Scientist: The target is an Smr domain-containing protein from Bacillota.

Target sequence: MIEELDVHGLSVAEARSLIDKALKSLKKETCVLRIIHGYSHGDAIGKMVRSRYRKHPKIERVELSMNQGITDLIIRRIL

Starting nanobody: EVQLLESGGGLVQPGGSLRLSCAASGFTFSKHAMSWVRQAPGKGPEWVSAINVLSTRTDYADSVKGRFTISRDNSKNTLYLQMNSLRAEDTAVYYCAKVGPEGFRTPDYRGQGTLVTVSS

Colleague: Every structure and binding outcome here is a prediction from a modelled interface, not a measurement.

Scientist: What does proline in place of the binder's Gly103, in CDR3, do?

Colleague: Computed binding goes down sharply. Gly103 only grazes the target's His8, Gly38 and Ser40, and with proline there is no reliable pose. Proline's ring restricts the backbone, perhaps ruling out the shape this loop needs.

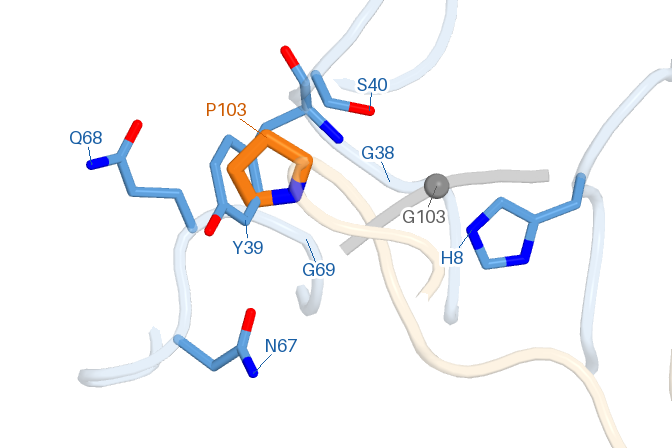
Proline (orange) in place of Gly103 (gray), laid onto the reference pose, with target residues including His8, Gly38 and Ser40 in blue. These views use one predicted model apiece and draw its polar contacts as dashes; a bond that most other predictions lack is treated as absent in the text.

Scientist: And arginine in place of Thr56, in CDR2?

Colleague: Predicted binding is greatly reduced. Thr56 hydrogen-bonds to the target's Glu14 and rests against it, whereas this candidate cannot be placed with confidence. Arginine's charge complements glutamate, but its side chain may be too long here.

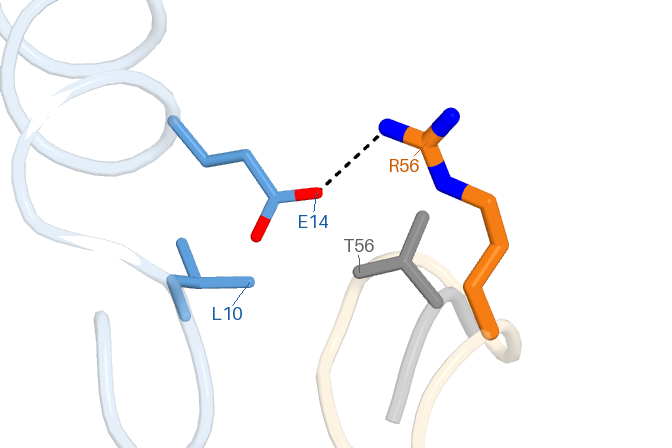
Arginine in place of Thr56, with target Leu10 and Glu14.

Scientist: What about asparagine in place of Phe104, in CDR3?

Colleague: That is predicted to impair binding severely. The ring lies against the target's His8 and Gly9, and no dependable complex emerges without it. A smaller, polar amide probably cannot cover that surface.

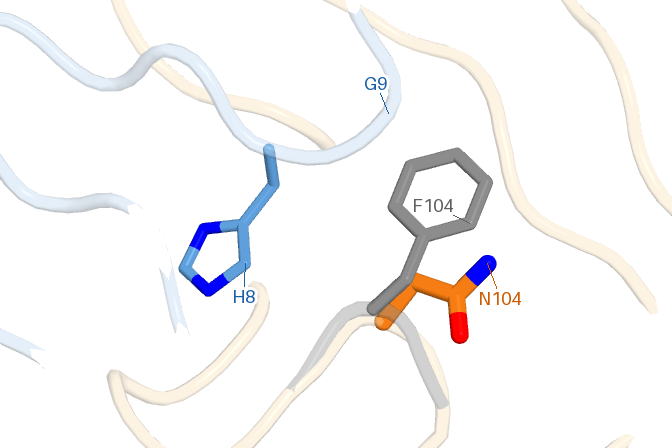
Asparagine in place of Phe104, with target His8 and Gly9.

Scientist: How does tyrosine in place of Asn52, in CDR2, fare?

Colleague: Computed binding goes down. Asn52 hydrogen-bonds to the backbone of the target's Gly9 and nestles against Gly9 and Leu10. The new pose is uncertain, but a bulky ring seems unlikely to reproduce that bond.

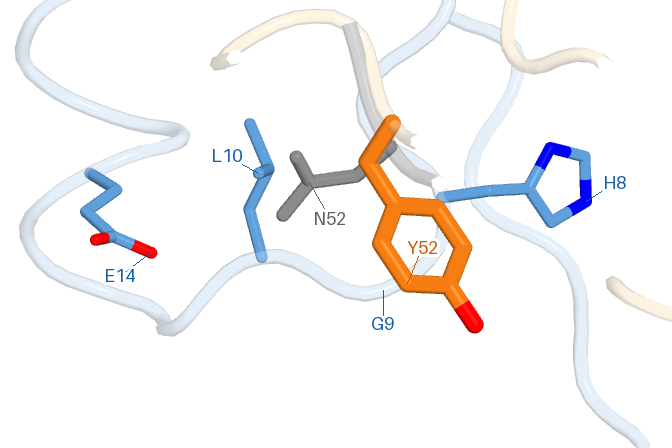
Tyrosine in place of Asn52, with target Gly9 and Leu10.

Scientist: Tyrosine in place of Val99, in CDR3?

Colleague: Predicted binding falls steeply. Val99 sits against the target's His8, and the tyrosine candidate finds no convincing fit. There may be room only for a compact side chain.

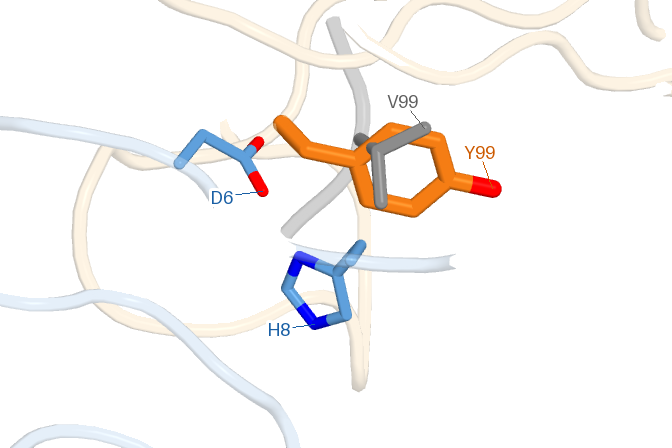
Tyrosine in place of Val99, laid onto the reference pose, with target Asp6 and His8.

Scientist: What happens with serine in place of the binder's Thr56?

Colleague: Predicted binding is essentially unchanged, so the starting design remains the reference. Serine keeps the hydrogen bond to the target's Glu14 while giving up the packing, which suggests that threonine's hydroxyl matters more than its methyl.

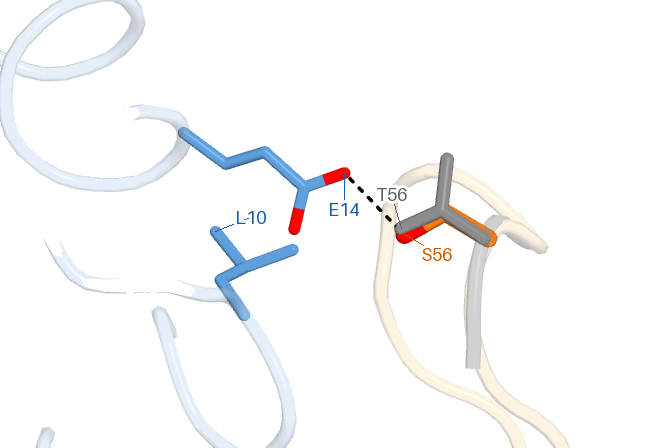
Serine in place of Thr56, with target Leu10 and Glu14.

Scientist: And tyrosine in place of Glu102, in CDR3?

Colleague: Computed binding drops a long way. Glu102 leans on the target's Tyr39, and its backbone hydrogen-bonds with Tyr39 and Ser40. Tyrosine yields no trustworthy pose. It has the same backbone groups, so its ring may keep them from lining up.

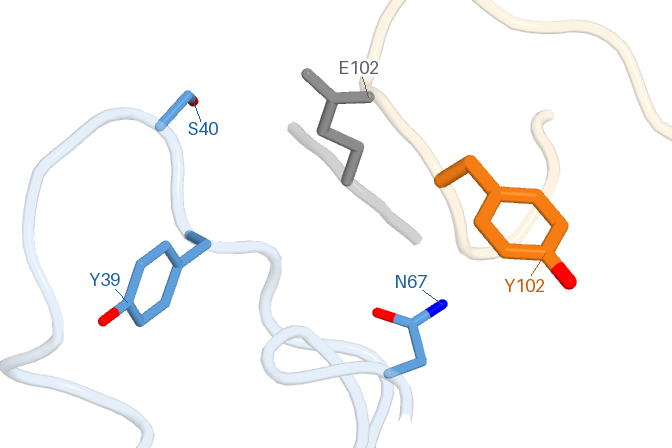
Tyrosine in place of Glu102, with target Tyr39, Ser40 and Asn67.

Scientist: What does alanine in place of Leu54, in CDR2, do?

Colleague: The mutation is predicted to impair binding greatly. Leu54 presses against the target's Leu10 and Glu14, and with alanine the binder's placement is unresolved. A lone methyl is probably too short to supply that nonpolar contact.

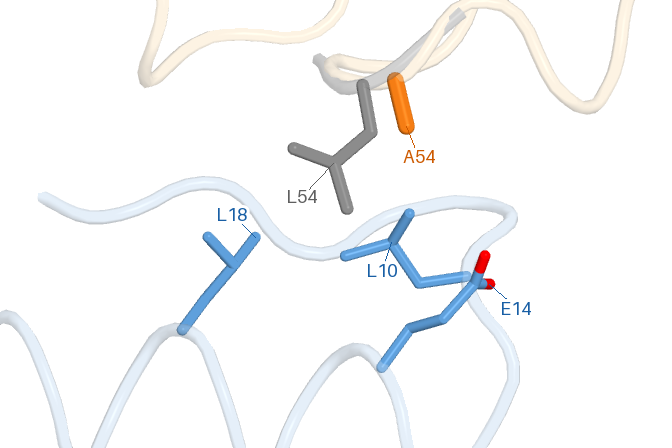
Alanine in place of Leu54, with target Leu10, Glu14 and Leu18.

Scientist: Isoleucine in place of the binder's Gly103?

Colleague: Predicted binding is much reduced. Glycine lies lightly beside the target's His8, Gly38 and Ser40, while isoleucine gives no credible arrangement. Its branched bulk may crowd those loops or distort CDR3.

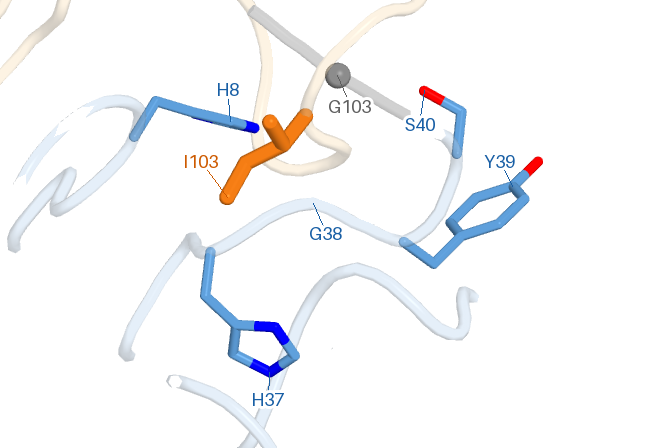
Isoleucine in place of Gly103, laid onto the reference pose, with target His8, Gly38 and Ser40.

Scientist: And alanine in place of that same Gly103?

Colleague: Computed binding stays about level, and the reference keeps glycine. Alanine brushes the target's His8, Ser40 and His41, so a methyl appears tolerable. However, the binder's Pro101 loses its backbone hydrogen bond to target Gly38, and neighbouring Glu102 loses its bonds to target Ser40. The contacts don't explain why that costs so little.

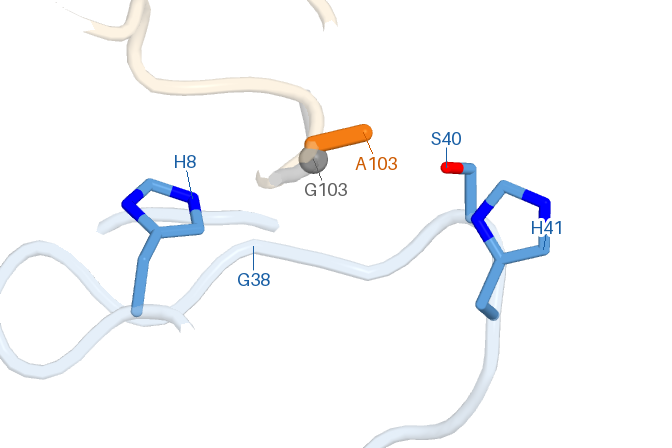
Alanine in place of Gly103, with target His8, Gly38, Ser40 and His41.

Scientist: How about threonine in place of the binder's Asn52?

Colleague: Computed binding goes down heavily, and no pose is well supported. Threonine is polar too, but it is shorter and branches earlier, so it may miss the backbone of the target's Gly9, which asparagine reaches.

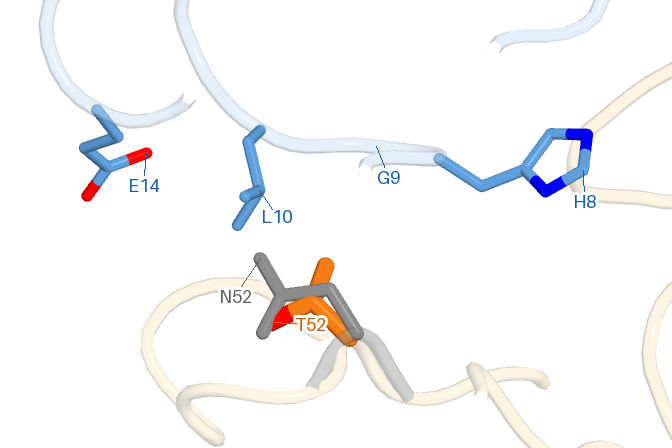
Threonine in place of Asn52, with target Gly9 and Leu10.

Scientist: Methionine in place of that Asn52?

Colleague: Predicted binding is reduced, with the geometry again in doubt. Methionine is flexible but has no amide to offer the target's Gly9. Together with tyrosine and threonine, it suggests that both asparagine's shape and its hydrogen bonding count.

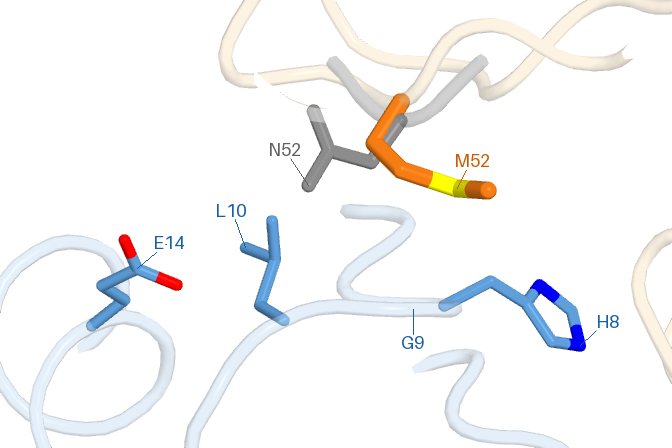
Methionine in place of Asn52, with target Gly9 and Leu10.

Scientist: What comes of histidine in place of the binder's Thr56?

Colleague: It is predicted to impair binding, and the model is too uncertain to show new contacts. Since serine is tolerated and arginine is not, the target's Glu14 seems to favor a small hydroxyl-bearing partner here.

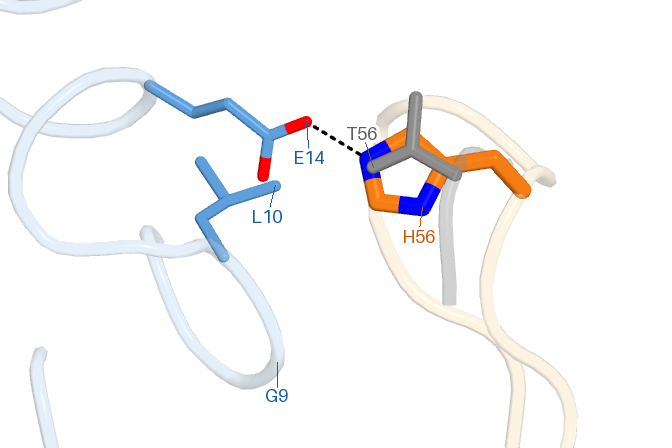
Histidine in place of Thr56, with target Gly9, Leu10 and Glu14.

Scientist: Aspartate in place of Pro101, in CDR3?

Colleague: There is a large loss in computed binding. Pro101 rests on the target's Asn67 and Ile70 and shares a backbone hydrogen bond with its Gly38. Aspartate gives no clear binding mode, possibly because it loosens the loop and brings charge to a partly nonpolar patch.

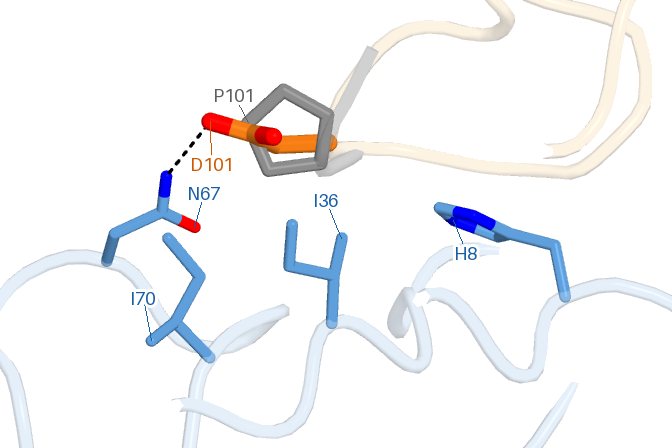
Aspartate in place of Pro101, with target Ile36, Asn67 and Ile70.

Scientist: And isoleucine in place of His32, in CDR1?

Colleague: Computed binding goes down. His32 hydrogen-bonds to the target's Glu4 and lies against Glu4 and Asp6, an acidic pair that nonpolar isoleucine scarcely reaches. Elsewhere, the binder's Lys98 gains a salt bridge to target Glu4 and its Leu54 meets target Leu18, while its Thr56 stops packing against target Glu14. The gains apparently don't cover the losses.

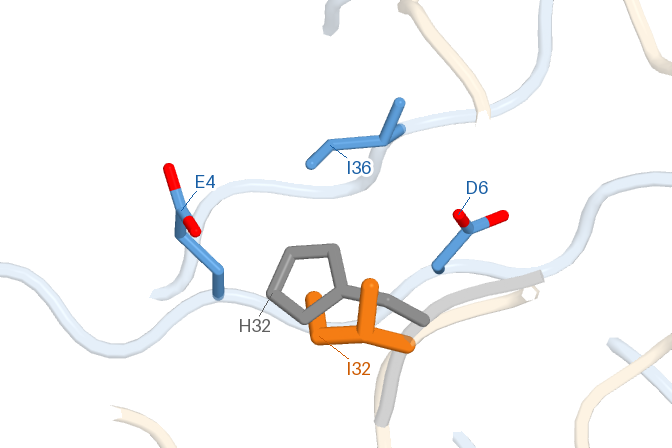
Isoleucine in place of His32, with target Glu4, Asp6 and Ile36.

Scientist: What about arginine in place of Lys31, in CDR1?

Colleague: Computed binding goes up, and this candidate becomes the reference. Arginine keeps lysine's contacts with the target strand: the salt bridge to Glu3, packing against Leu5 and the backbone hydrogen bond with Asp6. It adds a hydrogen bond to the backbone of target Glu4. Its broad charged tip offers more donors, which may explain the gain.

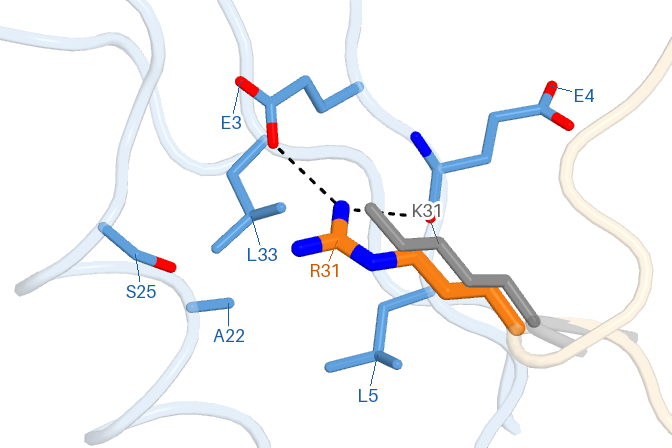
Arginine in place of Lys31, with target Glu3, Glu4 and Leu5.

Scientist: Alanine in place of Gly100, in CDR3?

Colleague: Predicted binding is improved, so Ala100 joins Arg31 in the reference. The backbone hydrogen bond to the target's His8 persists, and the binder's Pro101 now also bonds to His8 through its backbone and settles against target Ile36. Alanine adds no contact itself, so it may help by steadying the loop, being less flexible than glycine.

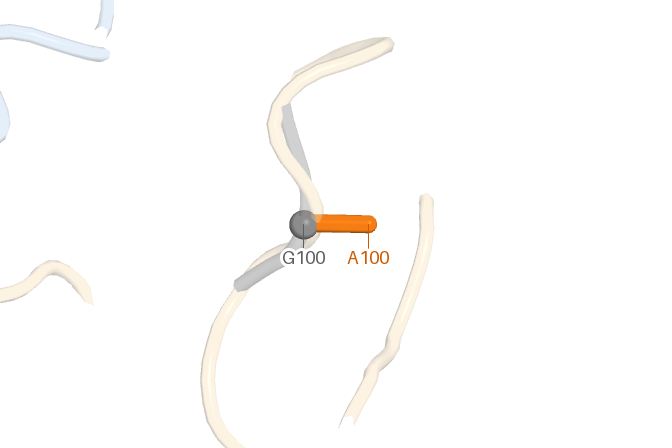
Alanine in place of Gly100, with no target residue near enough to draw.

Scientist: How does lysine in place of Val53, in CDR2, fare?

Colleague: Predicted binding falls far below the reference. Val53 touches the target's Leu10, and lysine leaves the complex without a reliable pose. A long, charged side chain probably suits that hydrophobic contact poorly.

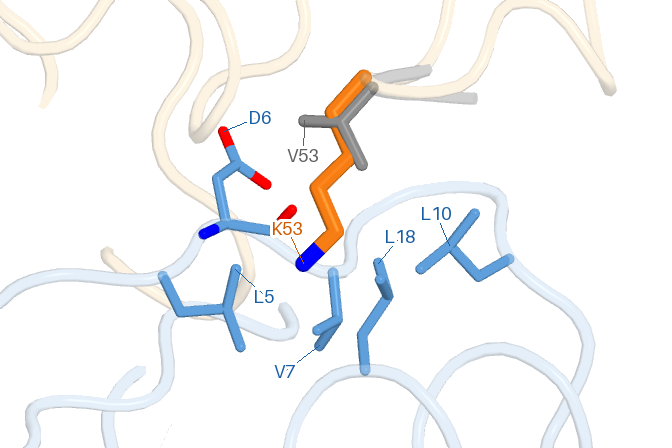
Lysine in place of Val53, laid onto the reference pose, with target Asp6, Leu10 and Leu18.

Scientist: And methionine in place of the binder's Glu102?

Colleague: Computed binding goes down sharply. In the reference, Glu102 lies against the target's Tyr39 and pairs with its backbone, whereas methionine only skims Tyr39 and nearby residues. The binder's His32, Ala100 and Pro101 also lose hydrogen bonds to target Glu4, His8 and Gly38, respectively. As with tyrosine, replacing glutamate may unseat the loop.

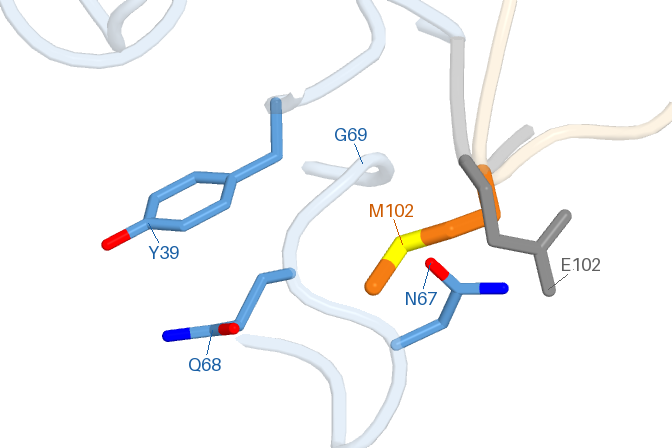
Methionine in place of Glu102, with target Tyr39, Asn67 and Gly69.

Scientist: Which candidate is best overall?

Colleague: The one with arginine in place of Lys31 and alanine in place of Gly100. Its predicted binding is far better than the starting design's, though the interface is modelled with only moderate confidence. Arg31's extra bond to target Glu4 is absent from this model, so that explanation stays tentative.

Its sequence is: EVQLLESGGGLVQPGGSLRLSCAASGFTFSRHAMSWVRQAPGKGPEWVSAINVLSTRTDYADSVKGRFTISRDNSKNTLYLQMNSLRAEDTAVYYCAKVAPEGFRTPDYRGQGTLVTVSS

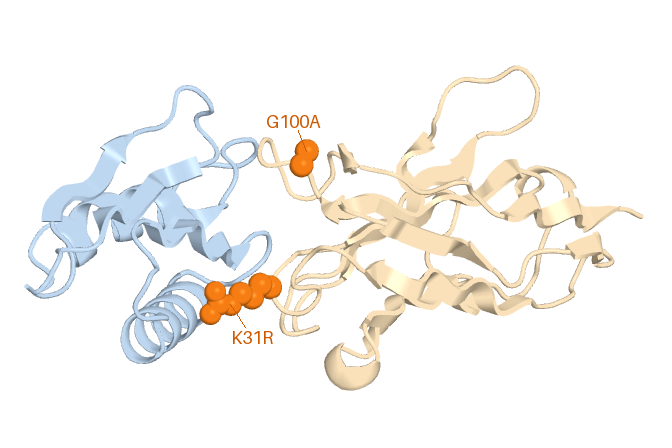
The whole final complex, with the target pale blue, the binder pale orange, and its Arg31 and Ala100 side chains as orange spheres.

Scientist: So what does this target want from a binder?

Colleague: Along the target's acidic strand, from Glu3 to Asp6, the predictions favor arginine at binder position 31 and a hydrogen-bonding histidine at 32. Around the target's Gly9, Leu10 and Glu14, they favor asparagine at 52, hydrophobic valine and leucine at 53 and 54, and threonine or serine at 56.

CDR3 meets the target's His8 and Gly38–Tyr39 loop with backbone hydrogen bonds, so its shape probably matters. There the predictions favor compact valine at 99, alanine at 100, proline at 101, glutamate at 102, glycine or alanine at 103, and phenylalanine's ring at 104. They argue against bulk at 56, 99 or 103, proline at 103, lysine at 53, aspartate at 101, and shrinking the nonpolar side chains at 54 and 104.